# Minibinder design against an OmpA-like domain-containing protein

The target is an OmpA-like domain-containing protein from unclassified Spirochaetota.

Target sequence: MKRTLSLTIASLMMIVFFNSCSDTKQAKTETVKTAATDPMVKSGTGGDSMLIDEINRQVRGFSIDGFPGGSAKLSGSKDLDNMKNIVGLLVPIIDRVPDGYVMRITGHCADYESVLEQKRVSTARALKVYNELKKAGVSSKKISYKGAGINEPLEDYPAKGKEQRSVTFKAVKR

Starting binder: QLSDAEFLFRIRIVKDPFDLLDLLLSFILQARKNGKDIKEVYEKIAEVLKDIVEENPDDKMIKQIRKFFLNRIKQ

The predicted pose of the binder on its target:
């Protein structure tokens, strides 16, 4: 996939980011001050799109993996520790997801077995991580889960690679 | 695109842990696309993050970011 140049576009977001992190909050406050007359019309949607892009840059490197073939059970101490750490990072990130959006938790599988089995195991992996996030205090209103089977593969890895036995994250419109 | 030196400079001065995470992930992704030794890049990141954690001892998220990258080195 020729997506390397898409990351150069992410540099643009770092410039916007530079402008908005600490000082631009005051401009937002000024907008809120005047928005007593126009609070919901269109401005929230535009600002949410930039925030969603920022959130998605922050989670794009997260993969909870180490699942055995055909299973959603993590049992190795290293794999469980990695899951707990990523869940811990996700809590404050998901807290920033605006109304109208959710963090979608997507389960994946390696390209073995039937389509039905692929759907079952990938859904079970997503559900496990969904439940861990709820245990960590994340509102169920801010998260959703699905199994993608083999239909959303991790592009850096072979379709039959063990790295496809994983769970990933993307903020999406509800 | 930023050079390695520009990335490392920005990583060292950034204050917001969400921005730090974005910069680190951008640096890794660029390094991978440029065919660099990813283990060496993760080791450099872990070294820089040690300094950042020591400068921000009460920041839980910065500690978790460092642990994320340390976990990736061990793979």

All structures here are models of the target with its binder, and every binding outcome is predicted from them, not measured.

## F18W/L29P

Both positions lie in binder helix 2. F18 rests against target Q58, P92, I93 and R96, while L29 has no lasting contact. The pair is predicted to destabilize the complex severely and is dropped. The variant cannot be docked reliably. Proline probably disrupts the helix, and tryptophan may also be too large for its site.

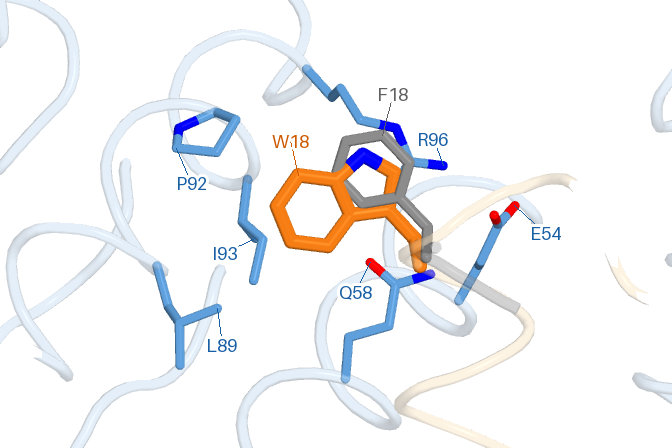
F18W overlaid on the earlier pose near target Q58, P92, I93 and R96, with the old side chain gray, the new one orange and target residues blue. The close-ups each come from a single predicted structure, whose polar contacts are dashed; the text goes by what most predictions agree on, which may be fewer bonds.

## L25Q/Q64Y

Binder L25 lies against target Q58 and G61. Binder Q64, in helix 4, covers target G88 and L89 and has a backbone hydrogen bond with N85. The modelled interface improves, making this the best design so far. Q25 touches target R57 and Q58 and hydrogen-bonds to the Q58 backbone, while Y64 keeps its predecessor's contacts. The binder moves, bringing its M61 against target P92. An amide plausibly suits the polar surroundings of position 25 better than leucine, though either mutation could be responsible.

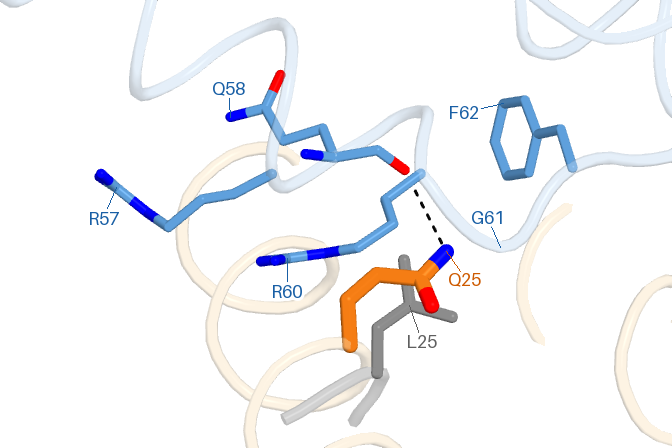
L25Q beside target R57, Q58 and G61.

## L21V/L29A/K74R

Binder L21 contacts target Q58 and F62, binder L29 now leans on target R60, and K74 has no regular partner. Together the mutations are expected to hurt badly, and none is kept. V21 meets target I93 instead, A29 and R74 hold no contact, and binder D22 and Q25 no longer nestle against target R57. Shortening two leucines may leave helix 2 poorly seated.

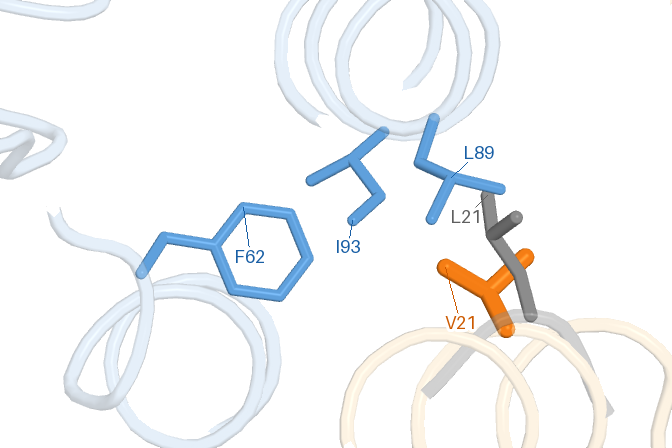
L21V with target F62, L89 and I93.

## Q25V/M61I/K74W

Binder Q25 contacts target R57 and Q58, binder M61 sits on target L89, P92 and I93, and K74 is free. This combination is computed to be highly unfavorable and is discarded. No dependable binding mode emerges, so the cause is uncertain. Valine cannot make the side-chain hydrogen bond of Q25, and both valine and isoleucine are β-branched, which suits helices less well.

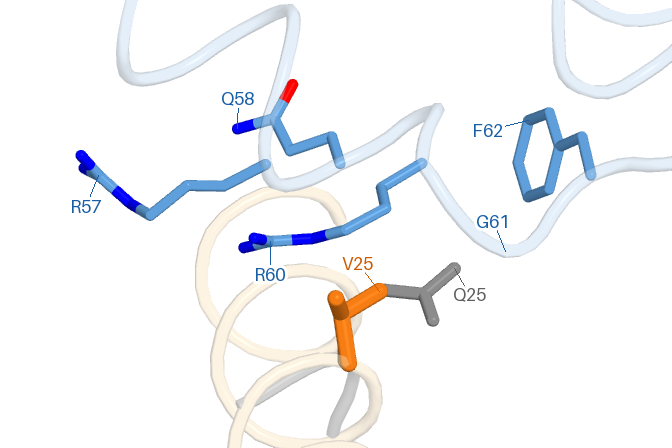
Q25V overlaid on the earlier pose, near target R57, Q58 and G61.

## Y64F/R72Q

Binder Y64 covers target G88 and L89, and binder R72 forms a salt bridge with target D65. Predicted stability is essentially unchanged, so the best design so far stands. F64 lies on target N85, G88 and L89, and Q72 hydrogen-bonds to target N82. Binder R32 and K67 lose their salt bridges to target D156 and D81, while new hydrogen bonds form with target R60 and K78. The gains and losses may cancel.

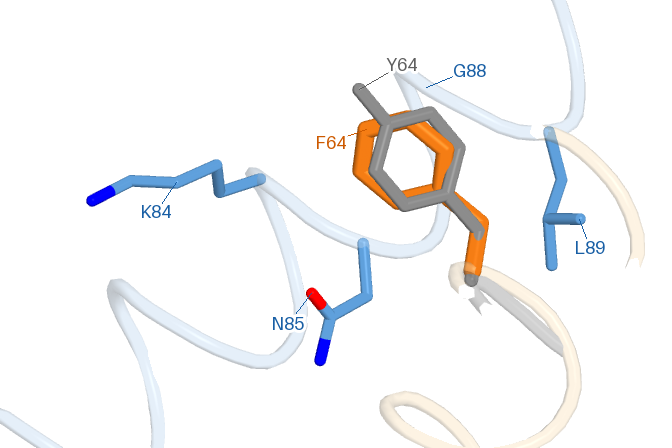
Y64F next to target N85, G88 and L89.

## D19Y/L21V

Binder D19 sits close to the similarly charged target E54, and binder L21 touches target Q58 and F62. The modelled interface deteriorates sharply, and the pair is rejected. The binder adopts another pose, with Y19 only grazing target Q58 and V21 against target F62 and L89. Removing a repulsion is not enough here. L21V has now appeared in two large losses, suggesting that leucine helps position the helix.

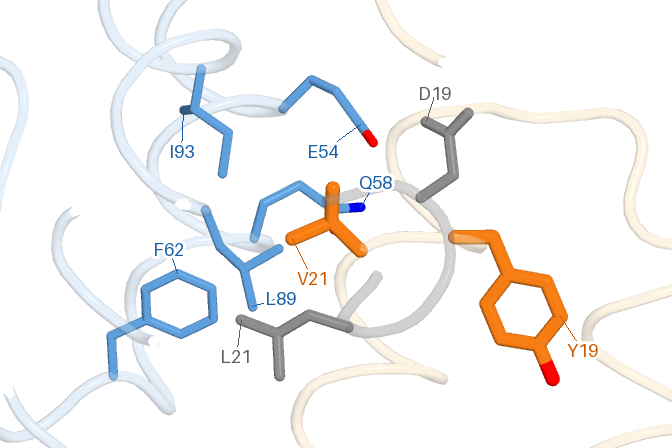
D19Y/L21V among target E54, Q58, F62 and L89.

## L29I/R72S

Binder L29 rests on target R60, and binder R72 pairs with target D65. The mutations are predicted to destabilize the complex and are not carried forward. I29 still reaches R60, but S72 has no consistent partner. Losing the salt bridge is an incomplete explanation, since the R72Q variant tolerates that. Serine may be too short to make a substitute contact, or isoleucine may fit the helix less well.

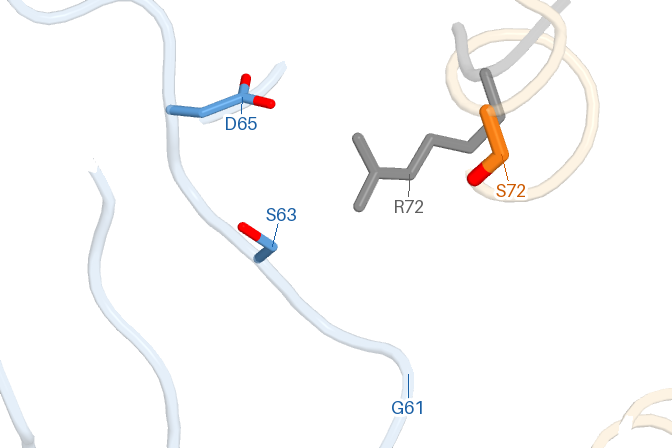
R72S near target G61, S63 and D65.

## D22E/L29A

Binder D22 forms a salt bridge with target R57 while lying near the acidic target E54, and binder L29 contacts target R60. The pair is computed to be roughly neutral and is not adopted. E22 preserves the salt bridge, A29 only brushes R60, and binder N71 gains a hydrogen bond to target N82. Alanine seems tolerable at position 29, which points toward L21V or K74R as the problem in the earlier triple mutant.

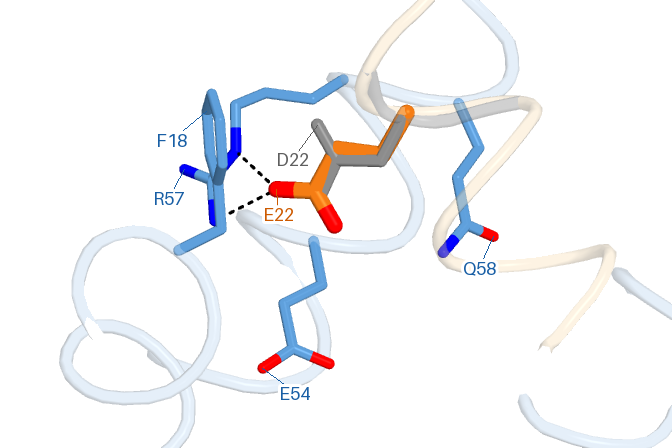
D22E with target E54, R57 and Q58.

## L21V/K67R

Binder L21 sits against target Q58 and F62. Binder K67 lies on target N85 and forms a salt bridge with D81. This step is expected to hurt, and the best design so far is retained. V21 keeps both partners, while R67 stays on N85 but loses D81. The missing ion pair may contribute, although valine at position 21 is again a suspect.

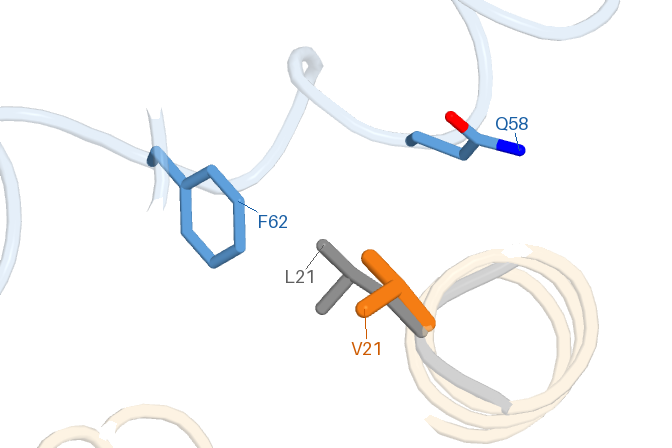
L21V beside target Q58 and F62.

## D19K/L21F/Q25N

In binder helix 2, D19 is near target E54, L21 contacts target Q58 and F62, and Q25 bonds to the backbone of Q58. The prediction is a strongly destabilized complex, so all three are set aside. K19 finds no regular partner, F21 touches the same residues as leucine, and N25 bonds to the target R57 backbone instead. Binder M61 and R72 lose target P92 and D65, respectively. A bulkier residue at 21 and a shorter one at 25 may together displace the helix.

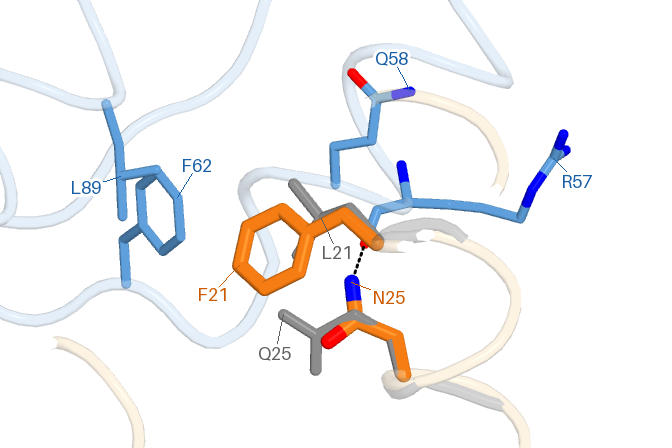
L21F/Q25N with target R57, Q58 and F62.

## D19K/D22E

Binder D19 and D22 both place negative charge near target E54, and D22 also pairs with target R57. These mutations are computed to be favorable and become part of the best design so far. K19 makes light contact with E54, while E22 keeps the R57 salt bridge and remains near E54. Binder F68 gains target G61, and binder M61 loses target P92. Replacing one repelling charge with an attracting one is the likely benefit, though D19K is never tested alone. The result also shifts suspicion for the previous loss to L21F and Q25N.

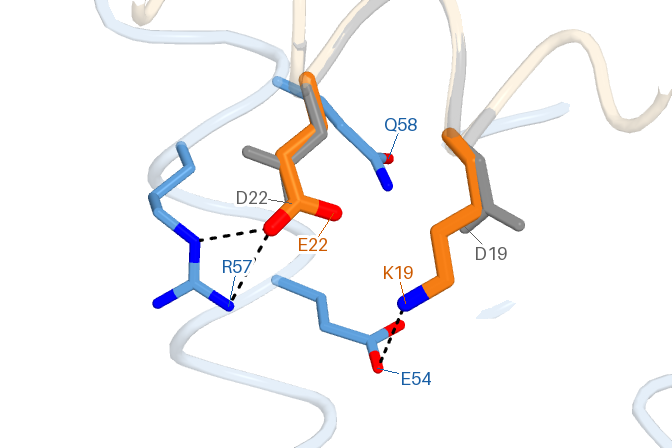
D19K/D22E near target E54, R57 and Q58.

## R32H/M61R

Binder R32 forms a salt bridge with target D156, and binder M61 lies on target L89 and I93. The pair is expected to hurt greatly and is abandoned. The model settles on no trustworthy arrangement. Arginine at 61 would press a charge into a hydrophobic patch, and the shorter, mostly neutral histidine is unlikely to keep the salt bridge. Either could contribute.

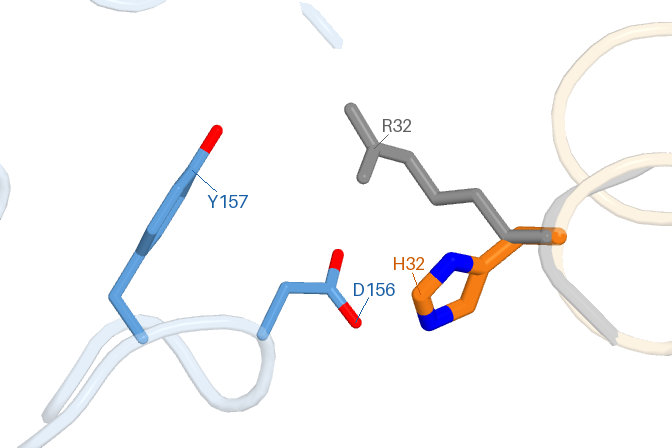
R32H overlaid on the earlier pose, near target D156 and Y157.

## M61F/Y64L/R72K

In binder helix 4, M61 contacts target L89 and I93, Y64 covers target G88 and L89, and R72 pairs with target D65. The three are predicted to stabilize the complex and are carried forward. F61 spans target L89, P92 and I93, L64 keeps the tyrosine's contacts, and binder F68 also reaches L89. K72 gives up D65 and only skims target G61 and S63. Fuller coverage of the hydrophobic patch probably explains the gain, but no single mutation can be credited.

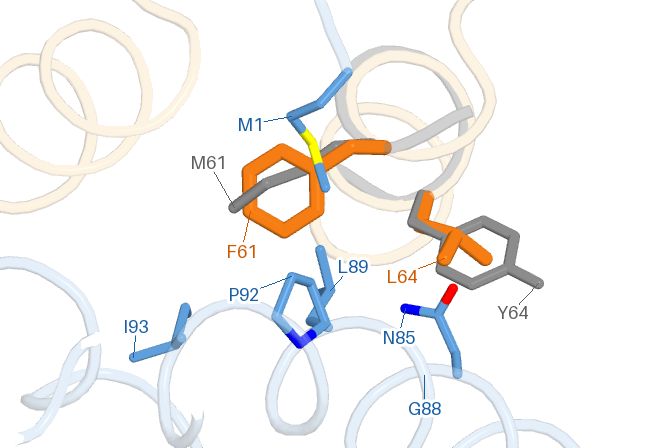
M61F/Y64L against target G88, L89, P92 and I93.

## D16Q/I52Y

Neither binder D16, in a loop, nor binder I52, in helix 3, has a persistent contact with the target. The modelled interface deteriorates, and both are left out. The new residues also stay clear of the target, while binder F68 loses target L89. The contacts explain little here, and an indirect effect on the binder's fold is possible.

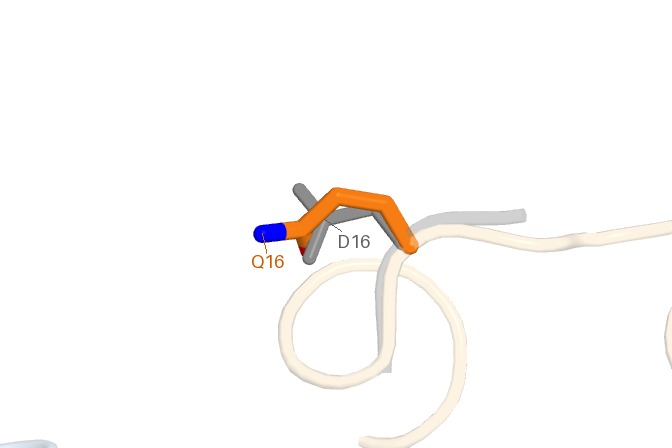
D16Q, with no target residue near enough to be drawn.

## K63E/K74T

In binder helix 4, K63 has no regular partner and K74 just reaches target K78. The pair is expected to make little difference and is not kept. E63 remains free, and T74 forms a backbone hydrogen bond with K78. Both positions appear peripheral to binding.

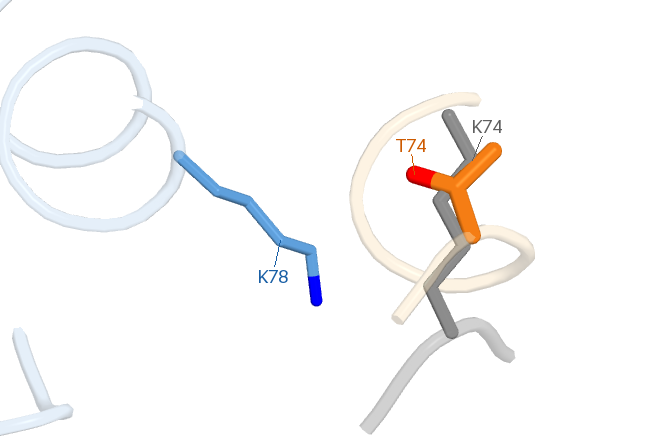
K74T beside target K78.

## The final design

The best design overall comes from the M61F/Y64L/R72K step and carries D19K/D22E/L25Q/M61F/Q64L/R72K relative to the start. It is predicted to form a much more stable complex than the starting binder. Its interface is modelled with confidence and shows a salt bridge between binder K19 and target E54.

Final binder: QLSDAEFLFRIRIVKDPFKLLELLQSFILQARKNGKDIKEVYEKIAEVLKDIVEENPDDKFIKLIRKFFLNKIKQ

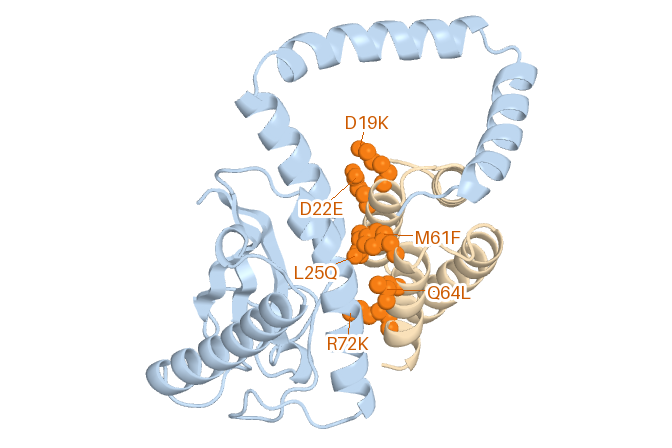
The final complex, with the target pale blue, the binder pale orange and side chains that differ from the start as orange spheres.

## What the target wants

The predictions favor hydrophobic side chains over target F62, I86, L89, P92 and I93, supplied by phenylalanines at binder 18, 61 and 68 and leucine at 21. Binder 64, over target G88 and L89, accepts leucine or an aromatic ring.

Around this core, they favor complementary polar groups on the binder: lysine at 19 for target E54, an acid at 22 for R57, and glutamine at 25 for the Q58 backbone. Binder R32 and K67 pair with target D156 and D81 and seem worth keeping, while the salt bridge to target D65 appears dispensable.

The models argue against proline within binder helix 2, valine or phenylalanine at 21, shorter side chains at 25, and isoleucine or arginine at 61. Each appears only alongside other mutations, so these cautions are inferences. Even binder positions away from the target, such as 16 and 52, may not be free to vary.